# Nanobody variants against a Bacteroidota general stress protein

The target was a general stress protein from Bacteroidota.

Target sequence: MKEEQNQDVSKLVDLVKDVRSCMLITIEKYTDILAGRPMGISKIEEDGTMWFFTKTTSQKVDEIEQNSQISLAIMSESKNIYLMINGTADLSYDYGKMKELWNPAMKAWFPEGLEDPDMMLIKVTPSEARYWDSSASKMIVALNMVKAIVTGKEYNEGTHGKIRL

Starting nanobody, with both chains numbered sequentially rather than by an antibody scheme: QVQLVETGGGLVQPGGSLRLSCTASGYTLTDYVSNWVRQAPGKGLEWLSGIFRGGKLTYYVDSVKGRFTISRDNAKNTLYLQMNSLQPDDTAVYFCARGKGFPLRGGGIDYWGQGTQVTVSS

Predicted complex (target, then binder):
Amino acid sequence: MKEEQNQDVSKLVDLVKDVRSCMLITIEKYTDILAGRPMGISKIEEDGTMWFFTKTTSQKVDEIEQNSQISLAIMSESKNIYLMINGTADLSYDYGKMKELWNPAMKAWFPEGLEDPDMMLIKVTPSEARYWDSSASKMIVALNMVKAIVTGKEYNEGTHGKIRL
Amino acid sequence: QVQLVETGGGLVQPGGSLRLSCTASGYTLTDYVSNWVRQAPGKGLEWLSGIFRGGKLTYYVDSVKGRFTISRDNAKNTLYLQMNSLQPDDTAVYFCARGKGFPLRGGGIDYWGQGTQVTVSS
């Protein structure tokens, strides 16, 4: 059981690469209400570290500065993927990393390209990740050990913190 | 009218310390990213440090990390740079600068102070 957590990071990486988008969830300043918005994942590293481009003037950046705790929610109905990631966000102006991560298609969001002074990175370090494979009726820990075995109904509720809408 | 006024420069011996101040008027420091930039004699501009709108995030170029500390006093609308362990290579005109982000790529600064001279010499 314990040994499988470190090996499951590669599974987390594969799942994120398959979907490449998420809801990035932050804690609102002063209210402690959760706030979320769709974001594209620019890269996931082999150790699970994830990178996002953002604008320095966006509200989420002020929220992350106030409280670095974040969550990522990833869902693909067609691939039967339901993934929840908790971790911390660090804001970064690392120009070398921006060059590494840059994709010309991003000019739609950053018309000045790498010279855009509003450009900023979010580095997410995951601390906990879980996914539910509904085809197997099984909850699997991709990061951190979780001993709970989920059997039976795929969405009845359960110990994996699944959010019903 | 937006103004930035630096003070606190001067002559100091190697290993010494100085604290630079930058008083802003015409705007509130917490609405923008604040930066310290220097220009050594005959050299281009070098970004040194920045402090983000909330005041919790600070950034430093590697050459000053551990020696320089950026801070601000929101009640006085004043930005500071505490400079310790000064060496001759730190001799420059030091500017405070307002922007949306990093001026490392030459953009995003819309107001500069007049600068204050720091000279490190034995």

All structures and outcomes here were computed from predicted models of the interface, not measured.

## G54W/K100N/R105Y

The first variant combined G54W in the binder's CDR2 with K100N and R105Y in CDR3, and it was predicted to bind far worse than the start. The backbone of G54 had hydrogen-bonded to target E65, while K100 had bonded through its backbone to target T56 and rested against T57. R105 had lain on target Y95 and hydrogen-bonded to the backbone of L114 and D116. The variant could not be placed reliably on the target, and no single mutation could be blamed.

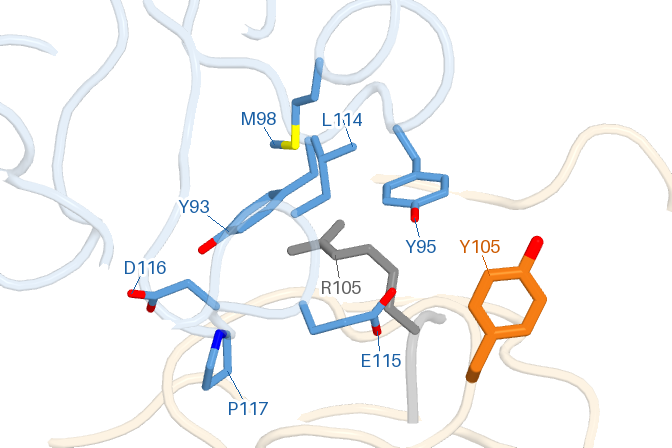
R105Y is laid onto the earlier design's pose near target Y95, L114 and D116, with the old side chain gray, the new one orange and target residues blue. Here and below, any dashes link polar atoms that lie close in one sampled model; the description keeps to bonds found in a majority of the models.

## G54P/Y59F/G107D

With G54P/Y59F/G107D, the modelled interaction became much weaker. Whereas G54 had bonded to target E65, Y59 had only grazed target L91 and Y93, and G107 had just reached target P117. No dependable pose emerged. Proline removes a backbone NH, and aspartate adds negative charge near an acidic target loop, so either could have hurt, but their effects were not separated.

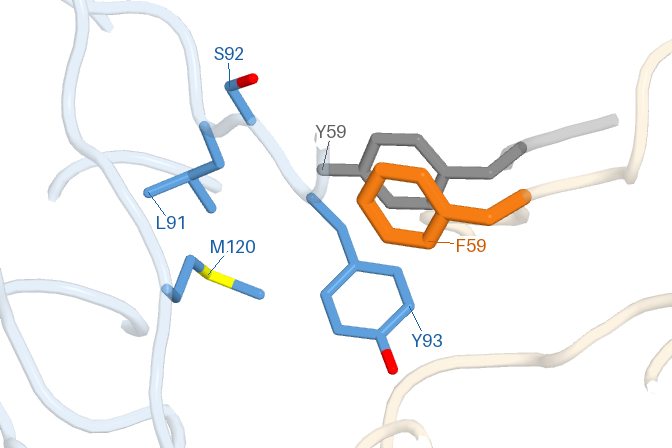
Binder mutation Y59F is shown with target L91, S92, Y93 and M120.

## G55H

G55H alone had a strongly negative predicted effect. G55 belonged to a stretch of CDR2, from G54 to L57, whose backbone hydrogen-bonded to target E65. With histidine there, the binder's position became uncertain. Glycine can adopt backbone angles that other residues find costly, and the loop probably needed that freedom to curl around the glutamate.

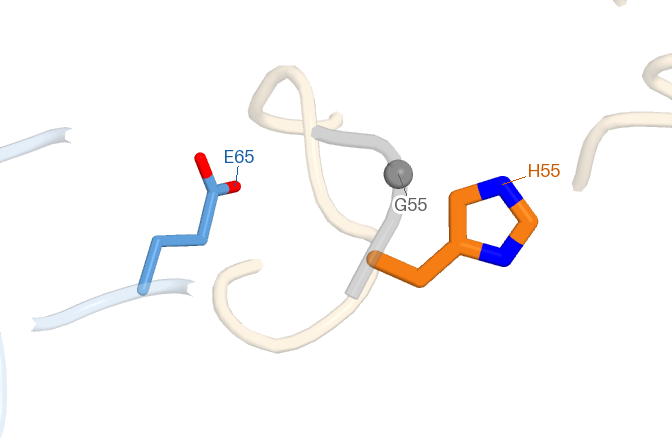
Binder mutation G55H is shown beside target E65.

## R105L

The R105L variant was expected to be a weaker binder than the start, which remained the running best. Leucine kept the packing against target Y95 but lost arginine's hydrogen bonds to the backbone of target L114 and D116. The likely cost was that it gave up this hold on the target loop and made no new contact in exchange.

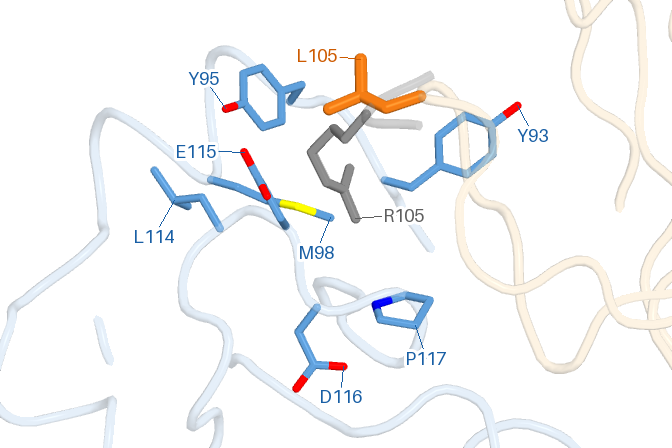
Binder mutation R105L is shown among target Y95, L114, E115 and D116.

## G55A

G55A made the modelled interaction far weaker. Where glycine had offered its backbone to target E65, the alanine variant yielded no trustworthy arrangement of the two proteins. Alanine adds only a methyl group, so together with G55H this suggested that the turn needed glycine itself, and that even a small side chain was too much.

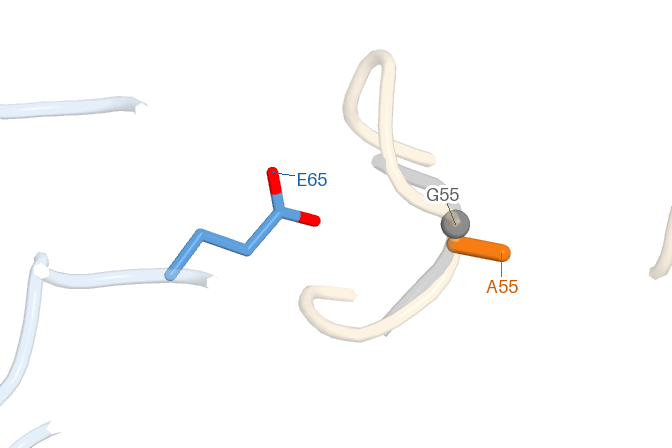
Binder mutation G55A is laid onto the earlier design's pose beside target E65.

## F52S

The nanobody was predicted to bind much worse with F52S. This CDR2 phenylalanine had nestled against target V61, E65, Y93 and M120, a largely nonpolar patch adjoining the glutamate. The variant's placement was too uncertain to read contacts from, but a small, polar serine would presumably have covered that patch poorly.

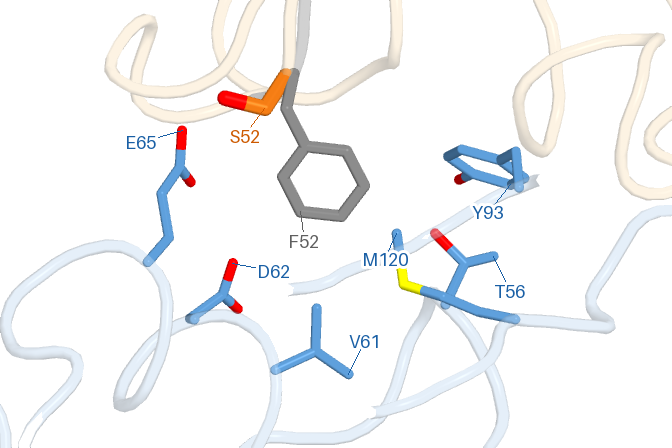
Binder mutation F52S is laid onto the earlier design's pose near target V61, E65, Y93 and M120.

## F52L

The nanobody was predicted to bind better with F52L, and this variant became the running best. Of phenylalanine's partners, leucine kept only target E65, and the pose shifted. Next door, binder R53 gave up its hydrogen bond to the backbone of target T56, bonded instead to the backbone of T57 and S58, and settled against T57. Leucine's own contacts did not explain the gain. A smaller but still hydrophobic side chain may have let CDR2 seat itself more favorably.

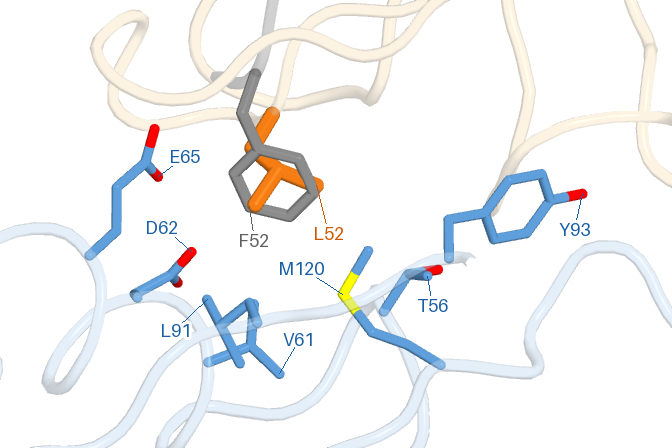
Binder mutation F52L is shown with target T56, V61, E65, Y93 and M120.

## G54R/L104N/G107Q

Added to the F52L design, G54R/L104N/G107Q had a large negative predicted effect. In the running best, G54 bonded to target E65, L104 lay against target Y93 and Y95, and G107 brushed target P117. The variant found no convincing position. Losing a CDR2 glycine and placing a polar amide against aromatic rings were both plausible causes, though neither was tested alone here.

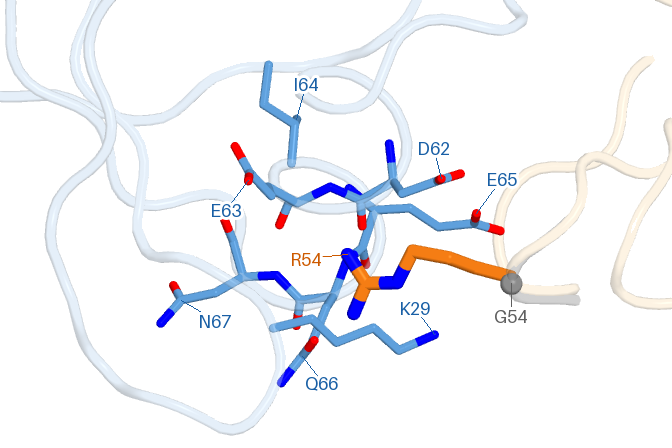
Binder mutation G54R is laid onto the earlier design's pose near target D62, E65 and Q66.

## L52K

L52K was expected to give a far weaker binder than the running best. Leucine had leaned on target E65, and with lysine the complex could not be modelled with confidence. A positive charge might seem a natural partner for that glutamate, but the site also bordered target V61 and M120. Partly burying a charge there probably cost more than any pairing could repay.

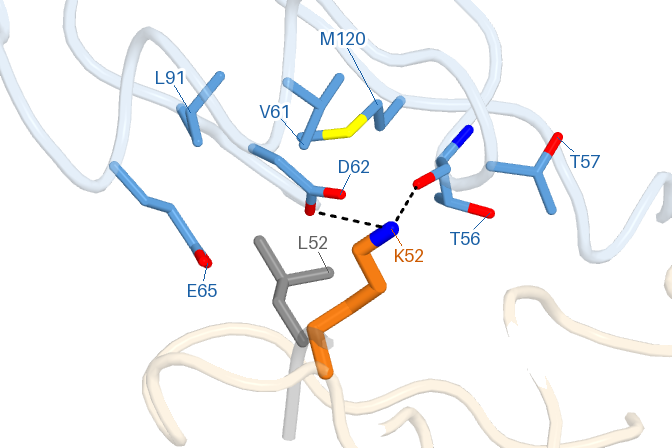
Binder mutation L52K is shown with target V61, D62, E65 and M120.

## G107R

G107R strengthened the modelled interaction and was carried forward with F52L. Glycine at this CDR3 position had made only glancing contact with target P117, whereas arginine formed a salt bridge with target E112. The target loop here was rich in acids, with E112, E115, D116 and D118, so a long, positively charged side chain appeared well matched to it.

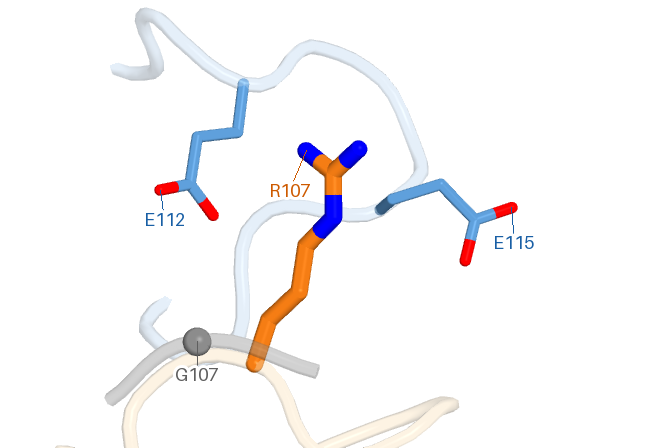
Binder mutation G107R is shown with target E112 and E115.

## F102L

F102L left predicted binding about the same, and the running best kept its phenylalanine. That CDR3 residue had contacted target T56, Y93 and M120 and shared a backbone-to-backbone hydrogen bond with P117. Leucine retained only the Y93 contact, and binder W47 and Y59 lost their packing against target Y93 and M120, respectively. In return, binder K100 met target T57, and binder R105 came to rest on target Y95 and E115. The gains and losses seemed to cancel.

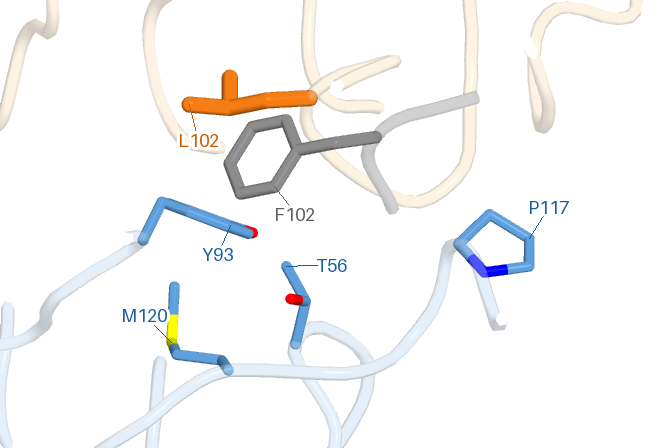
Binder mutation F102L is shown with target T56, Y93, P117 and M120.

## L52V/L104F/R107H

The combination L52V/L104F/R107H was predicted to bind far worse than the running best. Beforehand, L52 had touched target E65 and M120, L104 had rested on target Y95, and R107 had paired with target E112. No reliable pose remained to compare. Valine has less reach, phenylalanine needs more room and histidine is mostly uncharged, so any of them could have contributed.

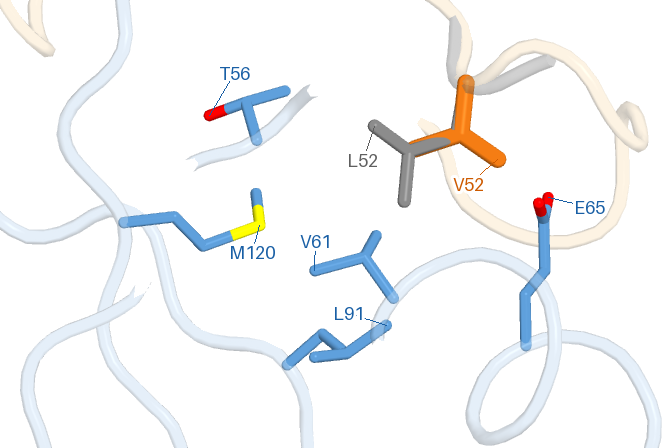
Binder mutation L52V is laid onto the earlier design's pose near target V61, E65 and M120.

## G54D

With G54D, the modelled interaction weakened sharply. The glycine backbone had bonded to target E65, and the aspartate variant had no well-defined position on the target. Repulsion from that glutamate was possible. However, the variants carrying tryptophan, proline or arginine here had also fared badly, albeit alongside other mutations, so loss of glycine's compactness and flexibility was the simpler reading.

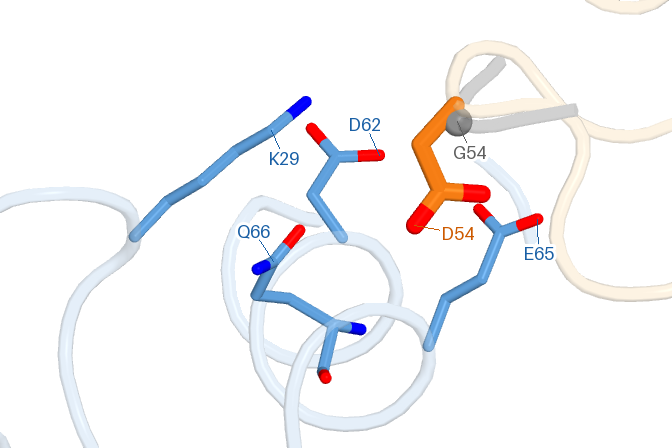
Binder mutation G54D is laid onto the earlier design's pose near target K29, D62, E65 and Q66.

## L52H/F102Y/R107N

The predicted effect of L52H/F102Y/R107N was strongly negative. H52 hydrogen-bonded to target T56 and E65 and still lay against E65, but lost leucine's contact with M120. Y102 touched target Y93 and bonded to it through the backbone, while giving up T56, P117 and M120. N107 replaced the salt bridge to target E112 with a hydrogen bond, bonded to the backbone of E115 and met P117.

Elsewhere, binder R53 switched from the backbone of target T57 and S58 back to that of T56. Binder K56 gained a bond to the backbone of target Q66, binder K100 reached target T57, and binder W47 left target Y93. The new hydrogen bonds apparently did not make up for lost nonpolar packing and charge pairing, although the damage could not be assigned to one mutation.

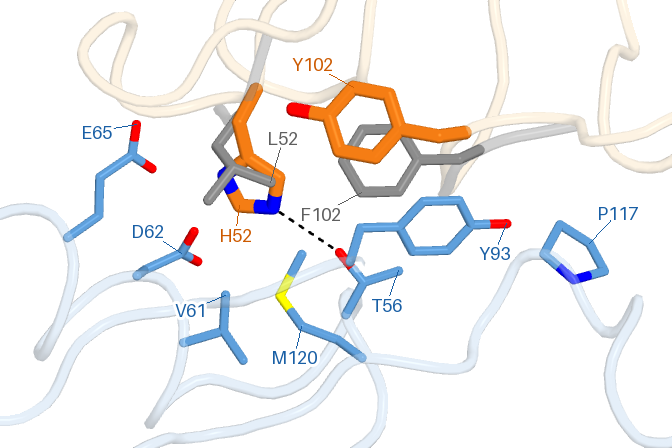
Binder mutations L52H and F102Y are shown with target T56, E65, Y93, P117 and M120.

## K100R/R105F/G106L

The K100R/R105F/G106L variant was expected to be a stronger binder, and it became the running best. K100 had by then only skimmed target T57, P117 and D118, whereas R100 formed salt bridges with target E112 and D116 and lay against P117. F105 traded arginine's salt bridge with target E115 for packing against Y95 and E115. Position 106 made no persistent target contact as either glycine or leucine.

Binder L52 also gained contact with target V61, F102 added a backbone hydrogen bond to target Y93, and R107 settled onto target P117. The fit of R100 to the acidic loop was an attractive explanation, but the credit belonged to the mutations as a set.

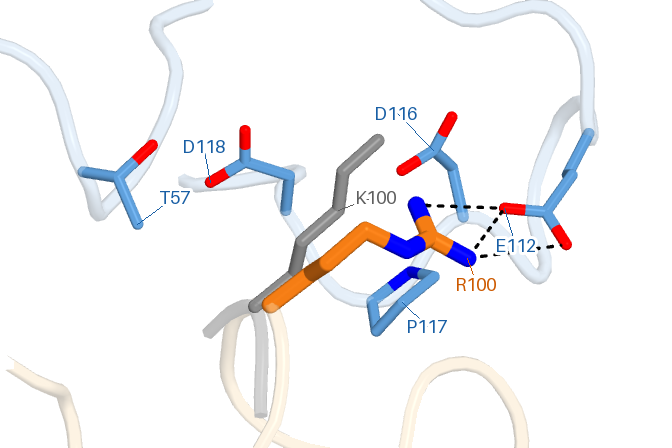
Binder mutation K100R is shown with target E112, D116, P117 and D118.

## F102I

F102I made no appreciable difference to the modelled interaction and was not kept. Isoleucine still packed against target Y93, but lost the contacts with T56 and M120 and the backbone hydrogen bonds to Y93 and P117. Binder R100 gained a salt bridge with target D118, and binder R53 bonded to the backbone of target T56 in place of T57. Binder L52 and Y59 drew away from target V61 and M120, respectively. As with leucine, a hydrophobic side chain that reached target Y93 seemed sufficient.

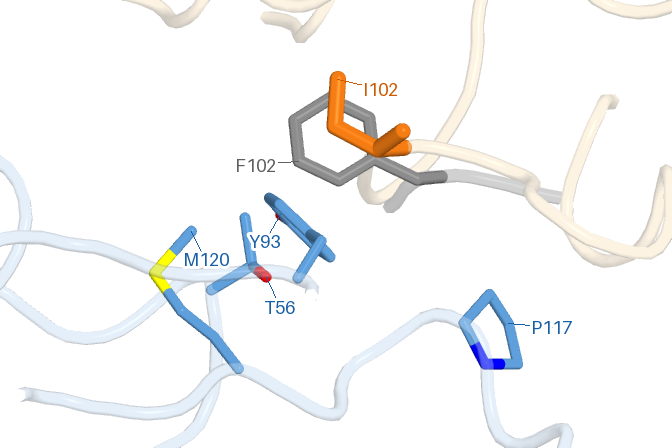
Binder mutation F102I is shown with target T56, Y93, P117 and M120.

## R107K

The R107K variant was predicted to bind about as well as the running best, so arginine stayed. R107 had formed salt bridges with target E112 and E115 and lain against E115 and P117. Lysine preserved all of this except the bridge to E112. Either positive side chain appeared to serve, perhaps because binder R100 also engaged E112.

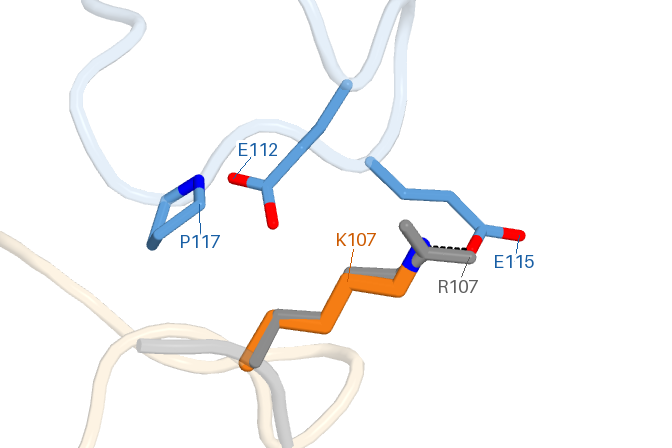
Binder mutation R107K is shown with target E112, E115 and P117.

## The overall best design

The best design carried F52L/K100R/R105F/G106L/G107R. It was predicted to bind far better than the start, and its interface was modelled with confidence.

Its sequence: QVQLVETGGGLVQPGGSLRLSCTASGYTLTDYVSNWVRQAPGKGLEWLSGILRGGKLTYYVDSVKGRFTISRDNAKNTLYLQMNSLQPDDTAVYFCARGRGFPLFLRGIDYWGQGTQVTVSS

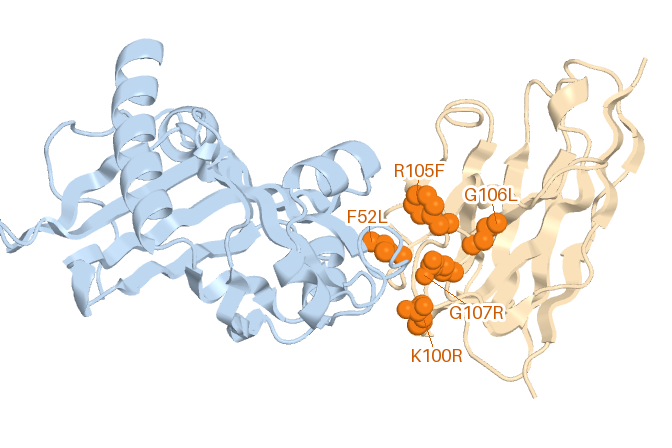
The whole final complex is shown with the target pale blue, the binder pale orange and the side chains that differ from the start as orange spheres.

## What this target wants from a binder

The predictions favored a CDR2 whose backbone, from G54 to L57, gripped target E65, with glycine at both 54 and 55. Beside it, binder R53 paired with target D62, and position 52 did best with a hydrophobic side chain, leucine ahead of phenylalanine.

The target surface formed by L91, Y93, Y95 and M120 was covered by nonpolar and aromatic binder residues: framework W47, L57 and Y59 in CDR2, and F102, L104 and F105 in CDR3. Position 102 accepted phenylalanine, leucine or isoleucine about equally. Facing the target's acidic loop, the models favored positive charge, with arginine or lysine at binder position 107. R100 fitted the same pattern, though it was supported only together with F105 and L106.

The predictions argued against replacing either of those CDR2 glycines, putting serine or lysine at 52, or introducing leucine alone at 105. More tentatively, they also disfavored trading hydrophobic packing and salt bridges for neutral hydrogen bonds.